# An antibody Fv against ribosomal protein uL23

The starting design is an antibody Fv modelled against large ribosomal subunit protein uL23 from Azotobacter vinelandii.

Target: MNQERVFKVLLGPHISEKATVLAESKKQFVFKVATDATKLEIKKAVEALFDVKVANVTTLNVQGKTKRTVRGLGKRNDWKKAYVALQPGQDLDFASSAE

Starting design: VH: QITLKESGPTLVKPTQTLTLTCTFSGFSLSTSRVFDSWIRQPPGKALEWLALIVYNGEYLNNPSLKSRLTVTKDTSKNQVVLTMTNMDPVDTATYYCARQLSGGYFNYWGQGTLVTVSS VL: DIQMTQSPSSLSTSVGDRVTITCRASQGIDNRLAWYQQKPGKAPKLLIYEASKLQSGVASRFSGSGSGTDFTFTISSLQPEDVATYFCQQDYSWVPTFGQGTKLEIK

A model of the two together, with the target as the first chain:
């Protein structure tokens, strides 16, 4: 995957965290990704930019909301969420504001 | 203690190429999961982000300037280098290097260097 | 690009007064907003991140609020050392963009 594609697959630098509610709490990290991004592309992009090993990628397409505009009804673009689980012993820990 | 310091010419003639170096202290450029950026501020105007570079050499340039910008790093010297071609008087600004932390905000900044573009 | 518009462009008030500055994004940016203080000839200093979280070592009189497109920065009681320009920055996209700044002065 080329360098420009990596920054197009992930739509921004922000990562949010979601814990699973299954048999054990496991961290998942949520990214906004391009609608045409594949799970493999998402895996490669996260591994390249953050120096981690990805165990699993799950995606969810999200429809854009309809909004009232000065010219009538408008619709925001659709987007995709990626839920990324890391291999055991890995974590995404950005330097916080305190450091 | 992490510090960043910009160095390079303070006066450049129109059409020339500007090369600026950011030297990091108290921190290795080999550290993963951080991004280092160049940002400029014309006198009295808003800051404008120019480019970032990742620990592994991957980079992103501001699309409005991307054909003019090259960003590289030398981990052995703990330096990031910005090259900007075809300078014009509108490019007169204070140039900062900064470290982009969790989520893409900038907690560490260099002191900045004013680059004036005039004949 | 996500455009960031600040209001007011300048503000003059008295020590002890409450100061309010607003920032509007051209599209929804969730809570992905930071506030900076910049004194003449100095690099910006991060004060607030994620719209409302106070950076370590920053005085508690500074606060931020908002989400989506409309954000507010507040100094609860202005101090002499707070004379500076304040600006917002979105980190929602890979290309961060900044507000034009609000110059704060003391009467």
């Amino acid at each position: 995957m080329n360098q420009e594609r990596v920054f197009k697959v992930l739509l921004g630098p922000h990562i949010s965290e979601k814990a699973t509610v299954l048999a054990e709490s496991k961290k998942q990290f949520v990214f906004k990704v391009a609608t045409d991004a594949t799970k493999l592309e998402i895996k490669k992009a996260v591994e390249a930019l953050f120096d981690v090993k990805v165990a699993n990628v799950t995606t969810l397409n999200v429809q854009g909301k309809t909004k009232r505009t000065v010219r009538g009804l408008g619709k925001r673009n659709d987007w995709k969420k990626a839920y990324v689980a890391l291999q055991p012993g890995q974590d995404l820990d950005f330097a916080s504001s305190a450091e | 203690q992490i510090t960043l310091k910009e160095s390079g010419p303070t006066l450049v003639k129109p059409t020339q190429t500007l090369t600026l170096t950011c030297t990091f202290s108290g921190f290795s450029l080999s550290t993963s999961r951080v991004f280092d950026s160049w940002i400029r501020q014309p006198p009295g105007k808003a800051l404008e982000w120019l480019a970032l570079i990742v620990y592994n050499g991957e980079y992103l340039n501001n699309p409005s300037l991307k054909s003019r910008l090259t960003v590289t790093k030398d981990t052995s010297k703990n330096q990031v280098v910005l090259t900007m071609t075809n300078m014009d008087p509108v490019d007169t600004a204070t140039y900062y290097c900064a470290r982009q932390l969790s989520g893409g905000y900038f907690n560490y900044w260099g002191q900045g260097t004013l680059v004036t573009v005039s004949s | 690009d996500i455009q960031m518009t600040q209001s007011p462009s300048s503000l003059s008030t008295s020590v002890g007064d409450r100061v309010t500055i607003t920032c509007r994004a051209s599209q929804g940016i969730d809570n992905r907003l930071a506030w900076y203080q910049q004194k003449p000839g100095k690099a910006p200093k991060l004060l607030i991140y994620e719209a409302s979280k106070l950076q370590s070592g920053v005085a508690s009189r500074f606060s931020g609020s908002g989400s989506g497109t409309d954000f507010t920065f507040t100094i609860s009681s202005l101090q002499p050392e707070d004379v500076a320009t304040y600006f917002c920055q979105q980190d929602y996209s890979w290309v961060p963009t900044f507000g034009q700044g609000t110059k704060l002065e003391i009467k």

Light W94 lies against target F7, L10 to P13 and L49, while light D30 forms a salt bridge with target K32. The heavy loops meet target Q3, F7, A48, F50, D51 and the C-terminal tail. Numbering is sequential along each chain, and residues not marked heavy or light are the target's. Structures and effects on binding are computed, not measured, and reflect how a prediction rates each interface.

1. Problem: What do heavy N56M, light Y92Q and light W94A do? Solution: The modelled interface deteriorates sharply, and the Fv has no reliable placement. The original residues hydrogen-bond to the A48 backbone, K32, and the F7 and L10 backbones, respectively. Alanine cannot match tryptophan's broad packing, though any of the three changes could contribute.

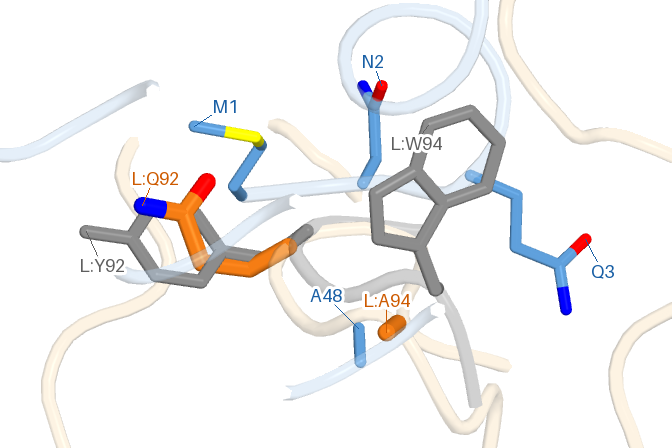
Light W94A and Y92Q near target M1, N2, Q3 and A48 (blue), with old side chains gray, new ones orange and the old binder overlaid on the new pose. The close-ups each come from a single predicted structure, whose polar contacts are dashed; the text counts only contacts that most of the models share.

2. Problem: How do heavy Y59T, heavy L101I and light R32T fare? Solution: The modelled interface deteriorates slightly. Heavy I101 and light T32 keep their predecessors' contacts with A95 and H14, but heavy T59 no longer rests against Q3. Hydrogen bonds lost elsewhere, to D91 and K32, may also matter.

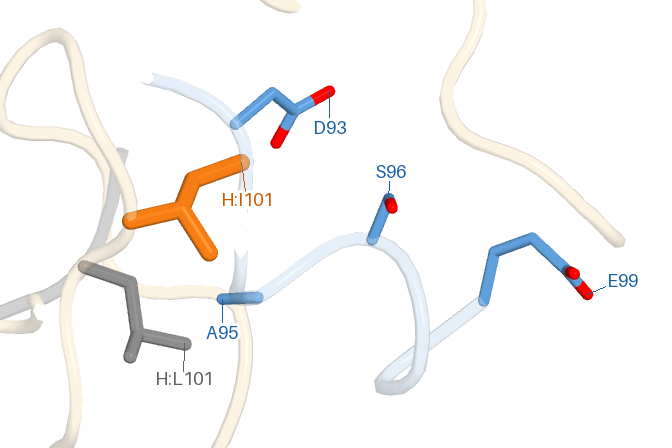
Heavy L101I beside target D93, A95, S96 and E99.

3. Problem: What follows from heavy F35W and heavy Y55S? Solution: The modelled interface holds level, so the starting design stays. Where phenylalanine meets only F50, tryptophan also reaches P13, L49 and F94. Heavy R33 loses hold of F50, possibly offsetting this.

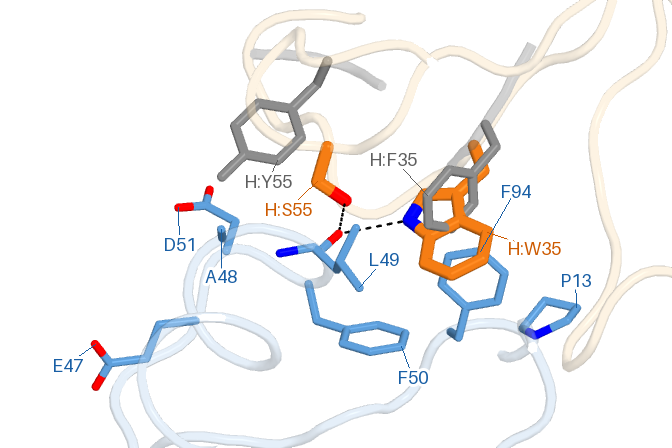
Heavy F35W and Y55S with target P13, L49, F50, D51 and F94.

4. Problem: What if heavy F35W comes with heavy E58V? Solution: The modelled interface improves slightly, making this the best design so far. Tryptophan adds P13 packing and a hydrogen bond to the L49 backbone. Valine keeps glutamate's Q3 contact and adds F7, whose ring plausibly prefers a nonpolar neighbor.

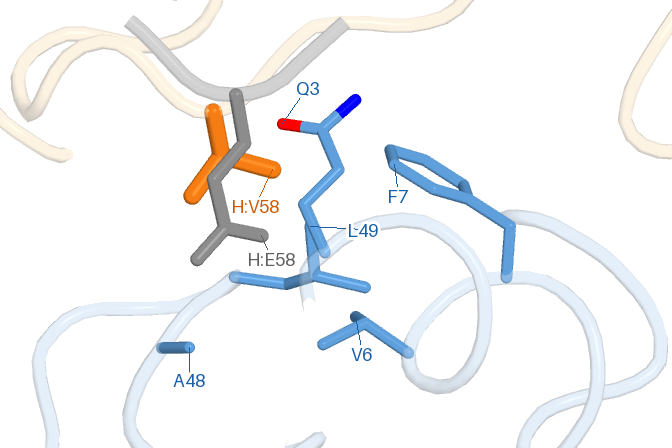
Heavy E58V near target Q3, F7 and L49.

5. Problem: What comes of heavy W35Q, heavy L101Y and light S93V? Solution: The modelled interface is about as good, and nothing is kept. Glutamine gives up tryptophan's packing, while tyrosine hydrogen-bonds to the A95 and S96 backbones, perhaps compensating. Light position 93 stays peripheral.

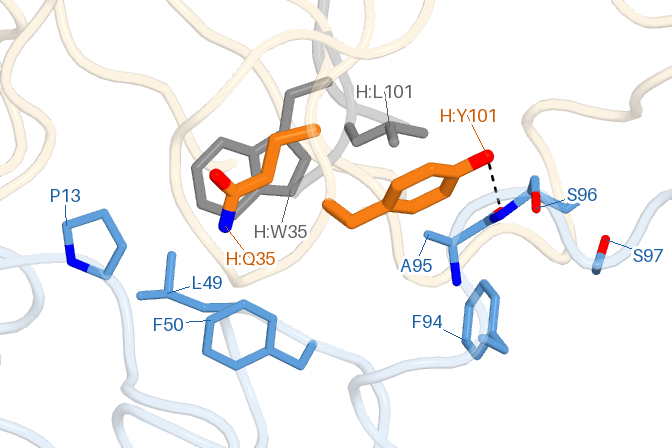
Heavy L101Y and W35Q with target P13, F50, A95 and S96.

6. Problem: How about heavy W35L, heavy Y55R and light W94M? Solution: The modelled interface deteriorates greatly, leaving no trustworthy arrangement to inspect. Both tryptophans normally contact P13 and hydrogen-bond to target backbone. Leucine and methionine side chains cannot make such bonds, which may be part of the cost.

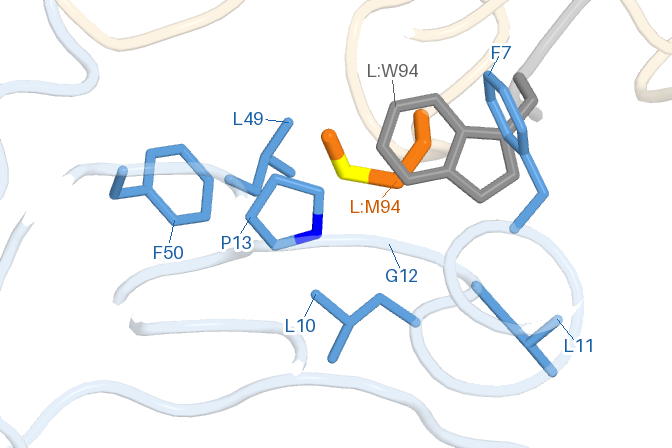
Light W94M with target F7, L10, P13 and L49.

7. Problem: What happens with heavy V34G, light R32L and light D91A? Solution: The modelled interface improves, and all three changes carry forward. Leucine replaces arginine against H14, alanine grazes P13 as aspartate does, and heavy R33 gains hydrogen bonds to the F50 and D93 backbones. Glycine may let that loop settle, but no change is tested alone.

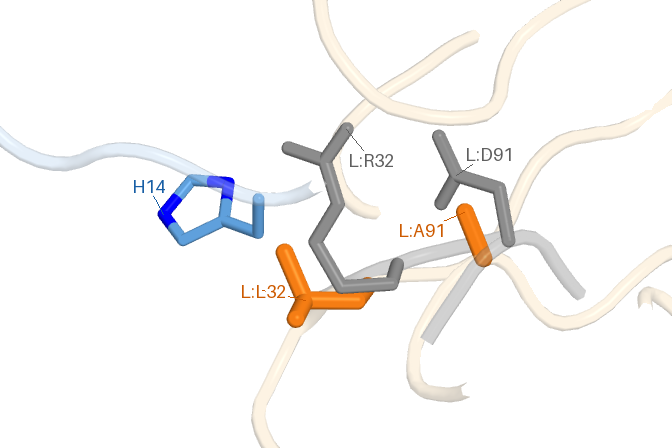
Light R32L and D91A with target H14.

8. Problem: Where do heavy N56T, heavy L101S and heavy N107D lead? Solution: The modelled interface rates much the same, and the variant is set aside. Threonine shifts a backbone hydrogen bond from A48 to L49 and adds packing, possibly balancing the loss of leucine's contacts with F94 and A98.

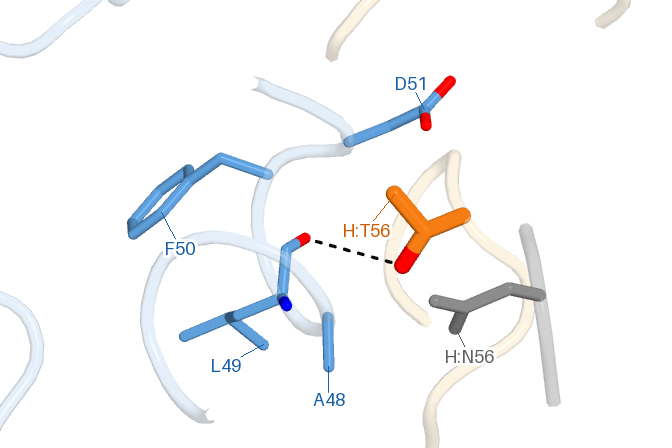
Heavy N56T beside target A48, L49, F50 and D51.

9. Problem: What do heavy V54T, heavy L101S and light D30E bring? Solution: The modelled interface neither improves nor deteriorates, so variant 7 stands. Glutamate keeps aspartate's charge yet loses the K32 salt bridge. New contacts between heavy Y55 and target F50 may make up for it.

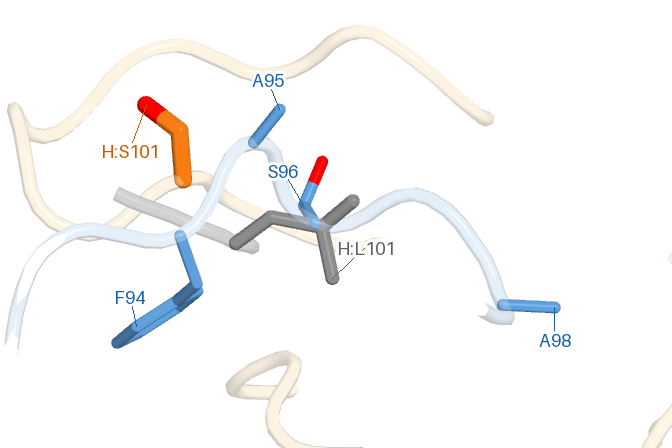
Heavy L101S near target F94, A95, S96 and A98.

10. Problem: How do heavy W35R, light A91V and light W94I compare? Solution: The modelled interface deteriorates severely, and the Fv's position becomes uncertain. Arginine introduces charge where tryptophan meets nonpolar P13, L49, F50 and F94. Variants 1 and 6 also remove light W94, making its loss the common suspect.

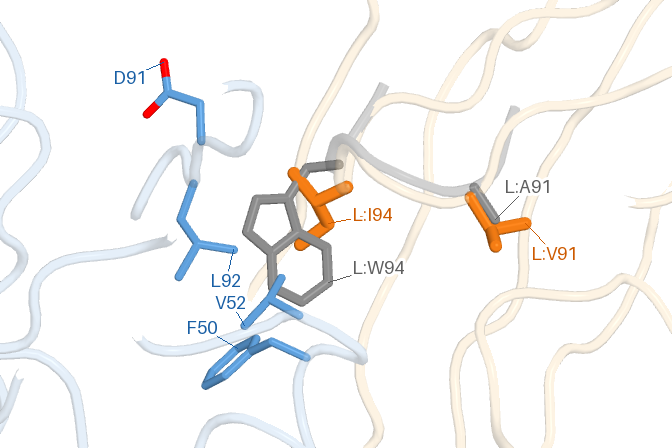
Light W94I and A91V near target F50, V52, D91 and L92, with the old binder overlaid on the new pose.

11. Problem: What results from heavy R33K, heavy Y59K and heavy L101N? Solution: The modelled interface deteriorates. Heavy R33 hydrogen-bonds to the F50, D91 and D93 backbones, whereas lysine bonds to that of D51. The other changes loosen contact with Q3, F94 and A98, so the cost may be shared.

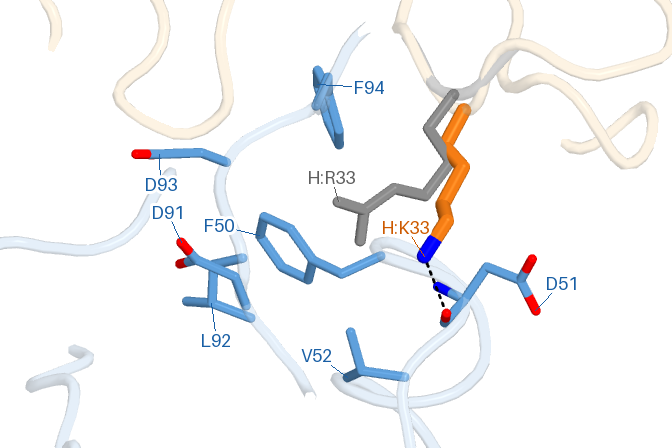
Heavy R33K with target F50, D51, D91 and D93.

12. Problem: What about heavy V58I, heavy L101Y and light S93T? Solution: The modelled interface stays level, and none is adopted. Isoleucine extends valine's F7 contact to Q3 and L49, and tyrosine trades F94 and A98 for A95. Packing lost elsewhere on F7 and P13 may cancel any gain.

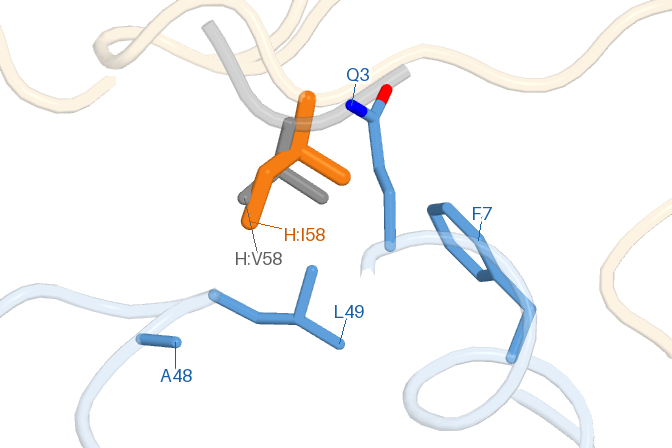
Heavy V58I near target Q3, F7, A48 and L49.

13. Problem: What effect do heavy Y55S, heavy G57D and heavy L101S have? Solution: The modelled interface improves a little, giving a new best design so far. The serines surrender tyrosine's hold on D51 and leucine's packing against F94 and A98, while aspartate only brushes Q3. These contacts do not explain the gain.

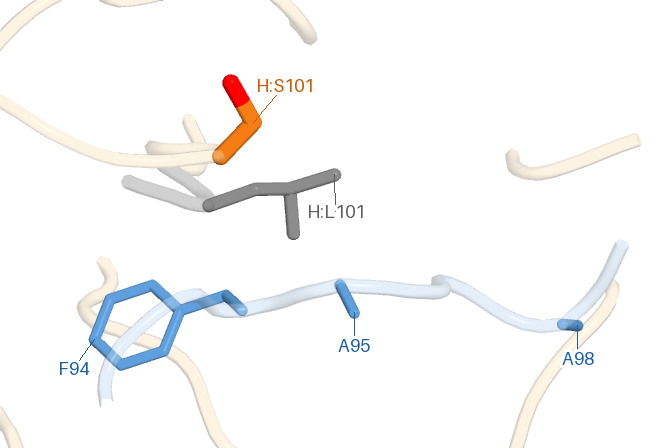
Heavy L101S beside target F94, A95 and A98.

14. Problem: What follows heavy S55Y and heavy N107D? Solution: The modelled interface holds steady, and neither is kept. Tyrosine restores the D51 contact and aspartate adds a hydrogen bond to S96. Light W94 loses its bond to the F7 backbone, perhaps evening things out.

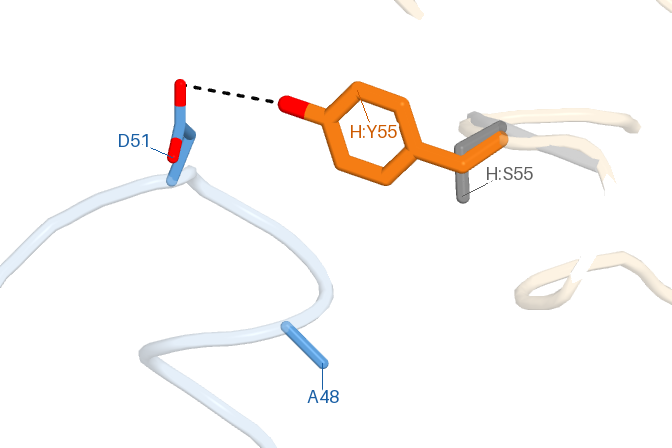
Heavy S55Y with target A48 and D51.

15. Problem: How do heavy R33K and light L32T fare? Solution: The modelled interface is comparable, and the variant is not taken up. Lysine again swaps arginine's backbone bonds for one to D51, and threonine leaves H14. This suggests that heavy R33K alone may not explain variant 11.

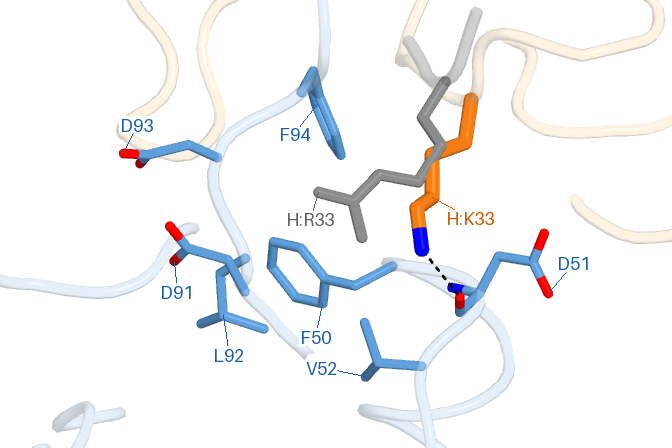
Heavy R33K near target F50, D51, D91 and D93.

Variant 13 is the best overall, carrying heavy V34G, F35W, Y55S, G57D, E58V and L101S, plus light R32L and D91A. Its modelled interface is far better than the starting one, though predicted with only moderate confidence.

Final design: VH: QITLKESGPTLVKPTQTLTLTCTFSGFSLSTSRGWDSWIRQPPGKALEWLALIVSNDVYLNNPSLKSRLTVTKDTSKNQVVLTMTNMDPVDTATYYCARQSSGGYFNYWGQGTLVTVSS VL: DIQMTQSPSSLSTSVGDRVTITCRASQGIDNLLAWYQQKPGKAPKLLIYEASKLQSGVASRFSGSGSGTDFTFTISSLQPEDVATYFCQQAYSWVPTFGQGTKLEIK

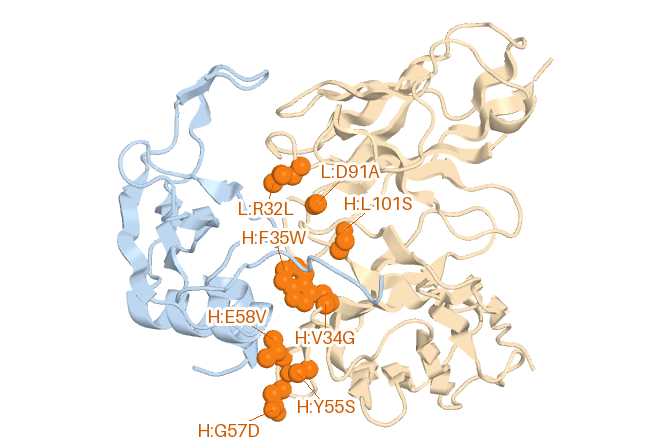
The final complex, with the target pale blue, the binder pale orange and side chains that differ from the start as orange spheres.

The predictions favor tryptophan at light 94, covering the target's F7, L10, P13 and L49 patch and bonding to its backbone. Nonpolar side chains appear to suit heavy 58, against F7, and light 32, against H14. Heavy W35 against P13, F50 and F94, heavy R33 along the target backbone and light D30 at K32 also carry the interface, although each is replaced in some variant without net loss. Heavy 55 and 101 accept small serines, and extra contacts alone promise no gain. Above all, the predictions argue against replacing light W94: every variant that does so deteriorates greatly, albeit always alongside other changes.